Designing a minibinder for a ribbon-helix-helix protein

The target is a ribbon-helix-helix domain-containing protein from Pseudomonadota.

Target sequence: MCQIFASTDPELFAPVTRSVRIAGVVTSVRLEAMFWSRLDEIAASQQMPTGRFLSVLYDEVVELRGEIGNFASLLRVICCRHAETSAAAAGRRMLDSSAA

Starting binder sequence: DEIDIDFQAYEDEENNRLIIYITDINGNRYRGIIKYKDLPDSLYDLFVGDEAVTIEVIEYEHKDDYLKIKFRIKGESEYITLEIKDDESQFRQ

Co-folded model of the target and the binder:
């Protein structure tokens, strides 16, 4: 059990910094590489470049909740929620297909 | 591993300049002021653009009156040094 997790490819959690325009200010955002890959996928599904997606997301969260305490934490959670939704959708396709 | 610093860049269009704040791992904040004419064209997307730009910070050096950061835009071969010292801030290649 522990060896499966301990052998996780270090490139997946290598920190990556991108500049992103947040609330009109160009801001550095540091996330593990795996999360950036997921955010790129989510942004593509919304037909937006990642930078624009993050800017829009920030504005929408502030509009709904008045503030954001930790944007990086929110982004990681969104990536996890997206992975859960994608896994659920993939499971349905496997059950519906003769290959399942 | 990547050096843990954060930055924010504000456009001061009235005065044709960019104001950059850098926060180090200890929470110390440094302010740099760079006129648009002194901003290399290759760095516009990083500090002025709307697209996410990946950077790699290689070195970080702090002294009493300035901060020096060596970095590269991912995919580019040249490293750029940013020296933060208020209105004497500058980029060097």
């Amino acid at each position: 059990m522990c060896q499966i997790f301990a052998s996780t490819d270090p490139e997946l959690f290598a920190p990556v910094t991108r500049s992103v325009r947040i609330a009109g200010v160009v801001t550095s955002v540091r996330l593990e590489a795996m999360f950036w890959s997921r955010l790129d996928e989510i942004a593509a599904s919304q037909q937006m470049p990642t930078g624009r997606f993050l800017s829009v997301l920030y504005d929408e969260v502030v509009e709904l909740r008045g503030e954001i305490g930790n944007f990086a934490s929110l982004l990681r959670v969104i990536c996890c929620r997206h992975a859960e939704t994608s896994a659920a959708a993939a499971g349905r396709r496997m059950l519906d297909s003769s290959a399942a | 591993d990547e050096i843990d610093i954060d930055f924010q860049a504000y456009e001061d269009e009235e005065n044709n300049r960019l104001i950059i704040y850098i926060t180090d791992i200890n929470g110390n904040r440094y302010r740099g002021i760079i006129k648009y004419k002194d901003l290399p064209d290759s760095l516009y997307d990083l500090f002025v653009g709307d697209e996410a730009v990946t950077i790699e910070v290689i070195e970080y050096e702090h002294k009493d009156d300035y901060l020096k950061i060596k970095f590269r835009i991912k995919g580019e071969s040249e490293y750029i040094t940013l020296e933060i010292k208020d209105d004497e801030s500058q980029f060097r290649q």

Every structure and outcome described here is a computed prediction about the binding interface, with nothing measured.

The first candidate makes two substitutions in a binder loop, Asp50→Tyr and Ala52→His. In the starting design, our initial parent, Asp50 forms a salt bridge with target Arg21 and Ala52 rests against target Arg18. Computed binding goes down sharply. No reliable bound arrangement emerges, perhaps because a favorable charge is gone and two rings crowd the loop.

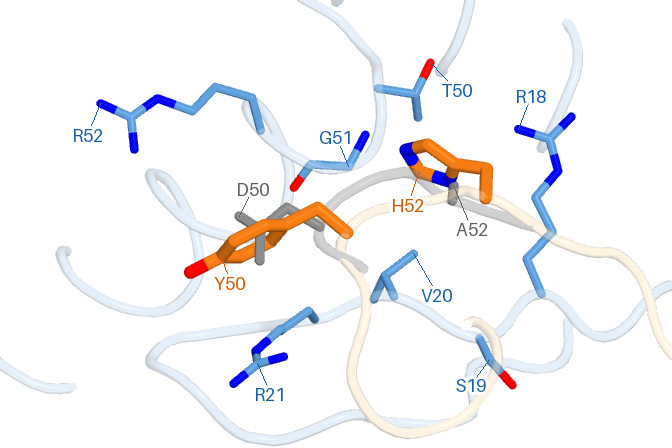
Asp50→Tyr and Ala52→His near target Arg18 and Arg21, with old side chains in gray, new ones in orange and target residues in blue. Throughout, dashed lines are the polar contacts of just the one model drawn; only those that persist from model to model count as bonds in the text.

Next come Glu2→Asp and Leu46→Phe. Glu2 only grazes target Arg30, while Leu46, in the binder's first helix, hydrogen-bonds through backbone with target Ser19. This candidate is predicted to bind far more weakly. Its placement is uncertain, and since Asp keeps the charge, the bulkier Phe is a plausible but unproven culprit.

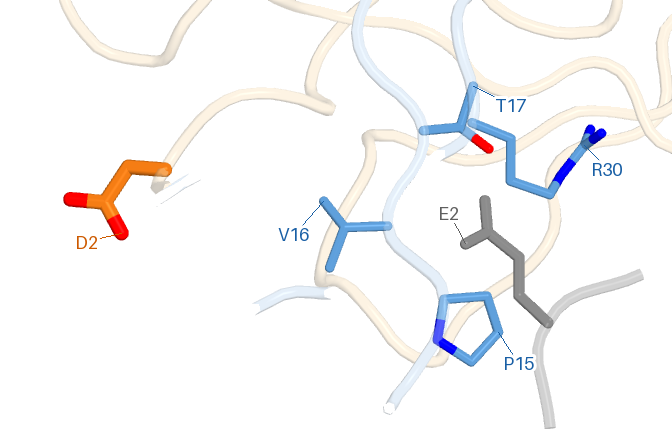
Glu2→Asp, laid onto the parent's pose, near target Pro15, Thr17 and Arg30.

Now take Tyr10→Asn with Ala52→Ser. Tyr10, on the binder's first strand, lies against target Val25, and Ala52 against target Arg18. Computed binding falls. The complex cannot be modelled with confidence, but both substitutions give up nonpolar surface, which may matter particularly beside a valine.

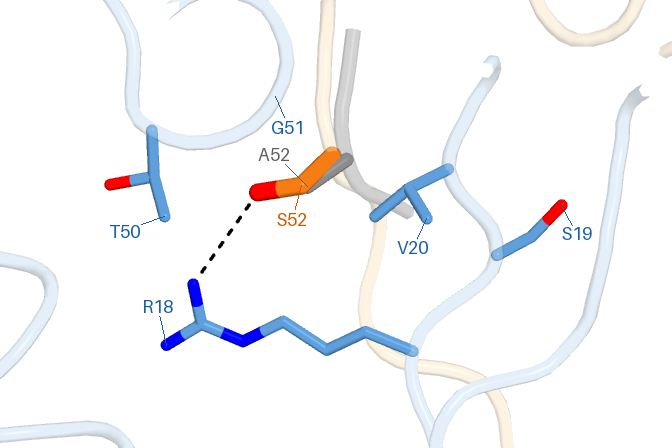
Ala52→Ser near target Arg18, Ser19 and Thr50.

Another candidate pairs Ala52→Gln with Val53→Asn. Next to Ala52's contact with target Arg18, Val53 on the binder's fourth strand pairs its backbone with target Ser19. The prediction is for weaker binding. Asn53 keeps those hydrogen bonds, but Gln52 moves over to target Val20. Binder Gly49 gains a hydrogen bond to target Arg21, while binder Phe7 and Glu51 lose their packing on target Ser19 and Pro49, respectively. The polar replacements seem to loosen the surrounding fit.

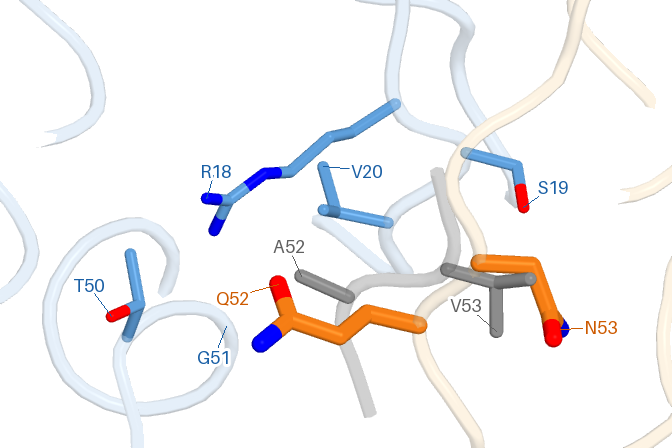
Ala52→Gln and Val53→Asn near target Arg18, Ser19 and Val20.

What about Asp45→Asn and Ala52→Tyr? Asp45 just brushes target Ser19, and Ala52 still meets target Arg18. Here computed binding drops steeply, with no dependable model of the complex. His, Ser, Gln and Tyr at binder position 52 have all accompanied losses. That suggests a need for something both small and nonpolar, although each came with a second substitution.

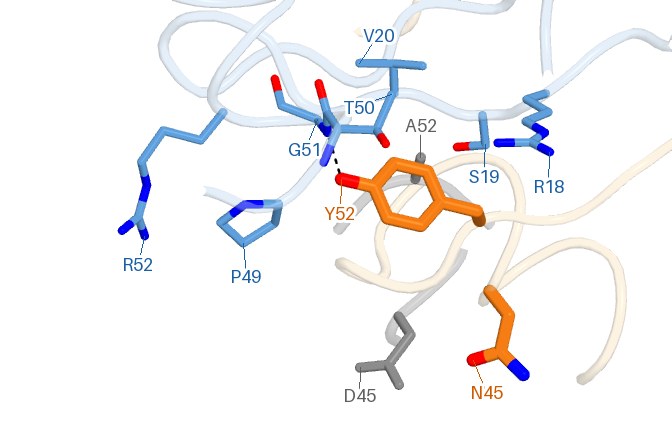
Ala52→Tyr and Asp45→Asn near target Arg18, Ser19 and Val20.

We turn to Ala9→Leu and Val53→Leu. Both old residues make backbone hydrogen bonds, Ala9 with target Val26 and Val53 with target Ser19. The candidate is predicted to bind more tightly and becomes the parent. Both backbone pairings survive, and Leu9 adds packing on target Val26, as does binder Phe47. Binder Glu2 settles against target Arg30, though some contacts go, including binder Asp50's salt bridge with target Arg21. Covering the hydrophobic valine may outweigh those losses.

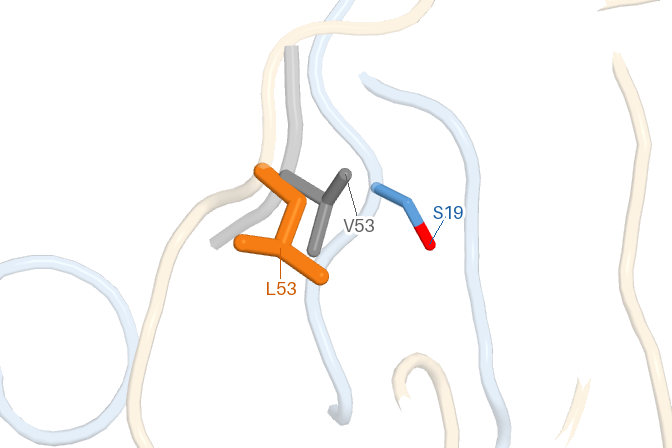
Val53→Leu beside target Ser19.

On this parent we try Phe7→Arg and Leu53→Val. Phe7 both packs against target Ser28 and pairs with its backbone, while Leu53 pairs with target Ser19. Computed binding goes down a long way, and the binder finds no convincing position. Valine was already accommodated at 53 in the starting design, so suspicion falls on exchanging an aromatic ring for a flexible positive charge near an arginine-rich surface.

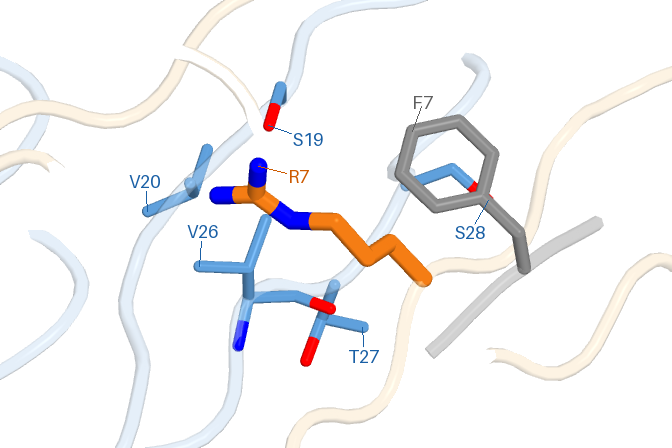
Phe7→Arg, laid onto the parent's pose, near target Ser19, Val26 and Ser28.

Consider Phe7→Asn together with Gln8→Leu. Phe7 sits on target Ser28, and Gln8 leans on target Val25. Much weaker binding is predicted. There is no trustworthy complex to inspect, but a small amide probably cannot replace the ring's broad packing surface. Leu8 may contribute too.

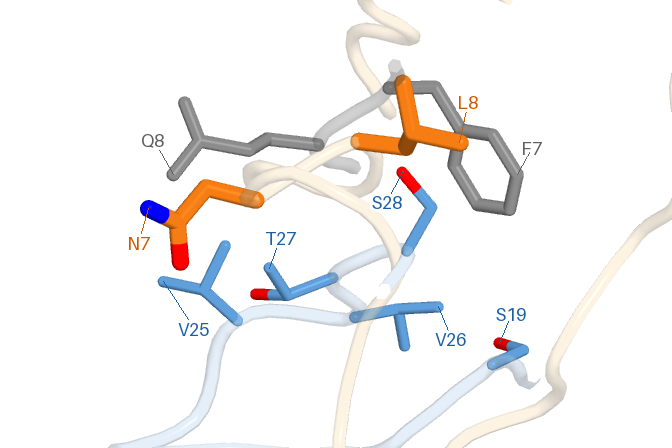
Phe7→Asn and Gln8→Leu, laid onto the parent's pose, near target Val25 and Ser28.

The next substitutions are Glu2→Asn and Val48→Phe. In this parent, Glu2 packs on target Pro15 and Arg30, hydrogen-bonds to target Thr17 and makes a salt bridge with that same arginine. Val48, in the first helix, has no consistent target contact. Computed binding goes up, and both substitutions are carried forward. Yet Asn2 has no lasting contact, and Phe48 only skims target Arg21. Binder Leu46 gains packing on target Ser19, while binder Phe47 and Asp50 lose contacts. These changes do not explain the gain.

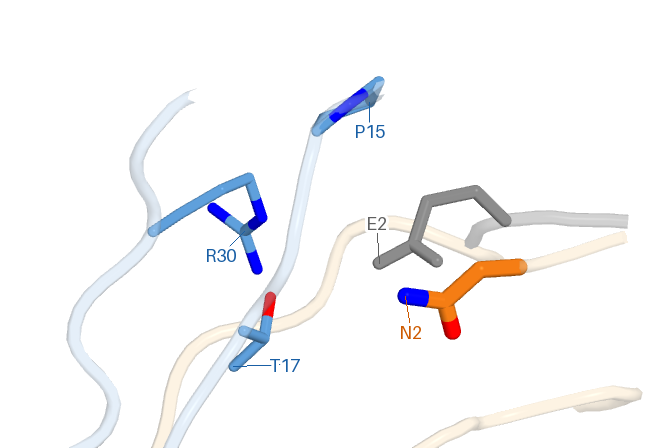
Glu2→Asn near target Pro15, Thr17 and Arg30.

Now we combine Leu53→Val with Tyr60→Phe, both on the fourth strand. Leu53 pairs with the backbone of target Ser19, and Tyr60 makes no regular contact with the target. Tighter binding is predicted, making this the new parent. Val53 keeps the pairing, and Phe60 stays off the interface. The difference appears in the binder's helix, where Phe47 now packs on target Ser19 and Val26 and Phe48 also reaches that valine, while Leu46 leaves the serine. Valine's preference for strands might help seat the binder, but either substitution could be responsible.

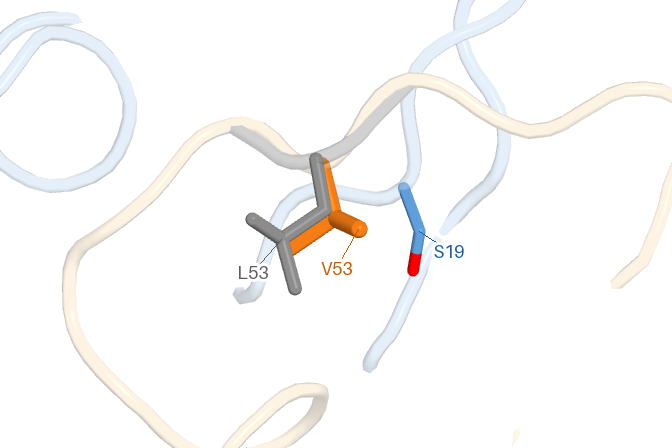
Leu53→Val beside target Ser19.

Then come Glu51→Gln and Thr54→Ile. Glu51 lightly touches target Ser19, Val20, Pro49 and Gly51, and Thr54 hydrogen-bonds to target Arg18. Computed binding falls substantially. Gln51 keeps the same faint contacts, whereas Ile54 trades the hydrogen bond for packing on target Val16 and Arg18. Binder Phe47 also leaves target Ser19, and binder Phe48 leaves target Val26. The arginine may prefer a polar partner, and losing a negative charge could add to the cost.

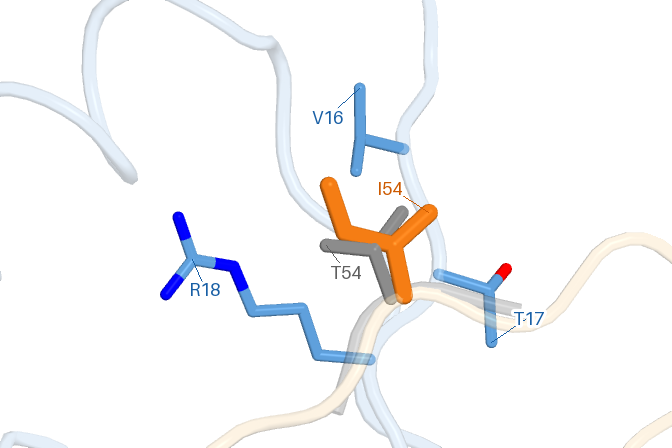
Thr54→Ile near target Val16, Thr17 and Arg18.

Take Asp4→His with Phe47→Asp. Asp4 lies against target Arg30 in a salt bridge, and Phe47 covers target Ser19 and Val26. This pair is predicted to bind much more weakly. No well-defined complex results, plausibly because one substitution removes a charge pair and the other brings a charge to a hydrophobic patch.

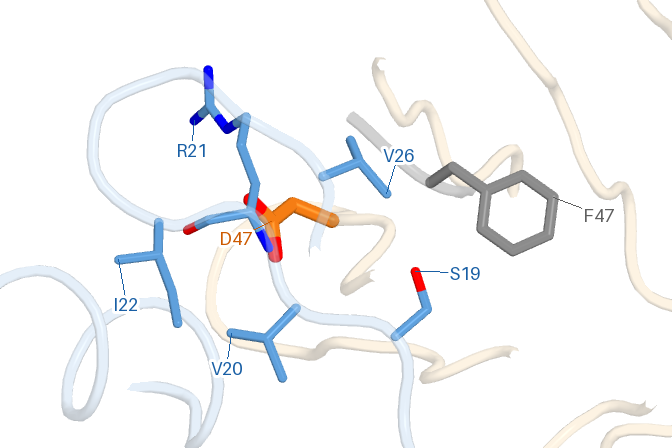
Phe47→Asp, laid onto the parent's pose, near target Ser19, Arg21 and Val26.

Another candidate carries Phe7→Leu and Gly49→Ser. Phe7 packs on target Ser19 and Ser28 and pairs with the latter's backbone, while Gly49 scarcely reaches target Arg21. There is a large drop in computed binding. Ser49 remains peripheral, and Leu7 keeps the hydrogen bonds but loses the packing. Despite some new contacts nearby, both helix phenylalanines lose packing, and binder Ile55 no longer pairs with target Thr17. Together with the Arg and Asn candidates, this suggests position 7 needs the ring's shape as well as its hydrophobicity.

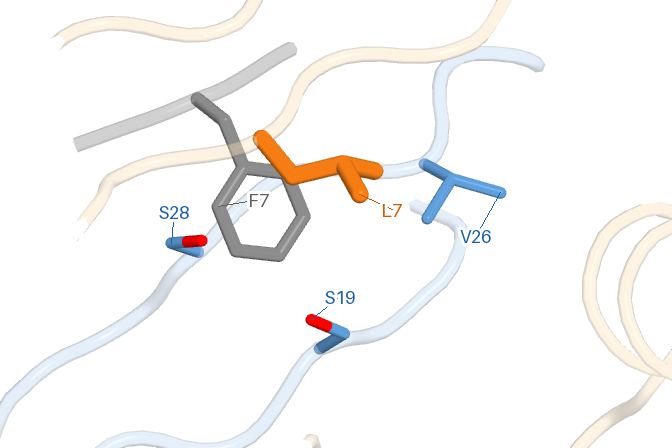
Phe7→Leu near target Ser19, Val26 and Ser28.

We move to Leu9→Ala and Asp50→Asn. Leu9 packs and pairs with target Val26. Asp50 by now rests on target Pro49 and Arg52, with backbone hydrogen bonds to target Gly51 and Arg52. Computed binding goes down. Ala9 keeps only its backbone pairing, and Asn50 only the backbone link to target Arg52. Binder Glu11 gains a salt bridge to target Arg21, but binder Phe48 comes off target Val26. Reduced cover over that valine fits the loss, though so does the loosened loop.

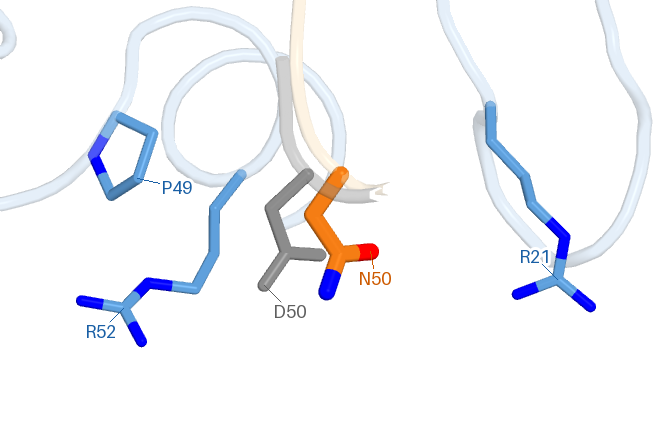
Asp50→Asn near target Arg21, Pro49 and Arg52.

Here are Gln8→Met and Leu9→Gln, whose old side chains rest on target Val25 and Val26, respectively. The candidate is predicted to bind far more weakly. Both new residues keep those contacts, but binder Phe47 and Phe48 lose their packing on target Val26, and Phe47 also leaves target Ser19. A polar amide at position 9 may disrupt a hydrophobic cluster that leucine supports, although Met8's role cannot be separated.

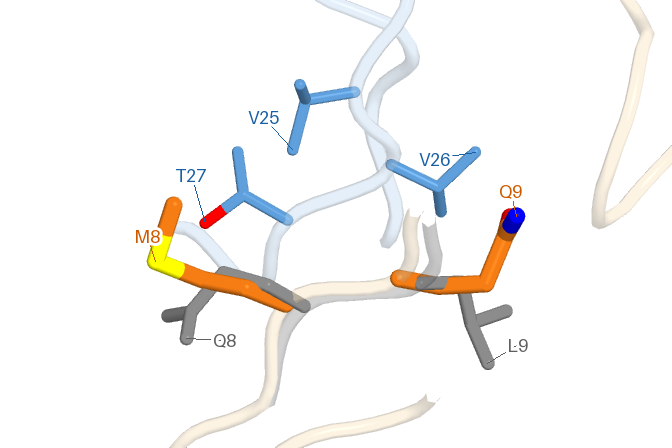
Gln8→Met and Leu9→Gln near target Val25, Val26 and Thr27.

Now consider Ile5→Tyr and Phe48→Lys. Ile5, in a loop, makes a backbone hydrogen bond with target Arg30. Phe48 packs on target Arg21 and Val26 and has a backbone hydrogen bond with the arginine. Computed binding declines steeply. Tyr5 merely grazes target Ser28, Lys48 hardly meets target Arg21, and binder Phe7 loses its packing. Lysine probably suits this site poorly, bringing a positive charge toward an arginine while removing an aromatic surface.

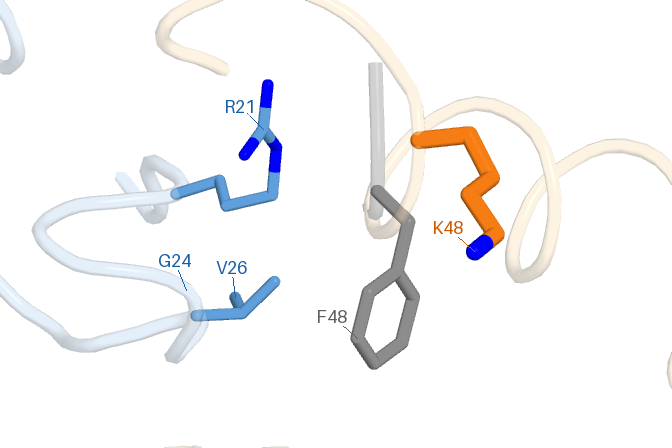
Phe48→Lys near target Arg21, Gly24 and Val26.

The best design overall is the parent reached with Leu53→Val and Tyr60→Phe. Relative to the start it carries Glu2→Asn, Ala9→Leu, Val48→Phe and Tyr60→Phe, with position 53 back at valine. It is predicted to bind far more tightly than the starting design, and its interface is modelled with confidence.

Final binder sequence: DNIDIDFQLYEDEENNRLIIYITDINGNRYRGIIKYKDLPDSLYDLFFGDEAVTIEVIEFEHKDDYLKIKFRIKGESEYITLEIKDDESQFRQ

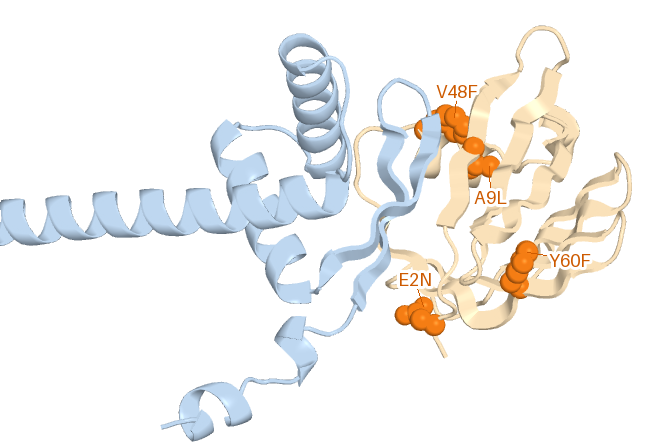
The final complex, with the target in pale blue, the binder in pale orange and side chains that differ from the start as orange spheres.

So what does this target want? The predictions favor backbone pairing along its strands, with binder positions 7 and 9 meeting target Ser28 and Val26, and binder positions 53 and 55 meeting target Ser19 and Thr17. Around that framework they favor nonpolar packing: binder Leu9, Phe47 and Phe48 cluster on target Val26, binder Phe7 covers target Ser19 and Ser28, and binder Tyr10 joins Gln8 on target Val25.

Near the arginines, the models favor acidic or hydrogen-bonding partners: binder Asp4 and Asp6 for target Arg30, binder Thr54 for target Arg18, and binder Asp50 beside target Arg52. Binder position 52 appears best left as alanine. The predictions argue against replacing the ring at binder position 7, putting polar or charged side chains into the hydrophobic cluster, or adding positive charge near the target's arginines. Because every substitution came with a partner, these preferences are inferences from the overall pattern.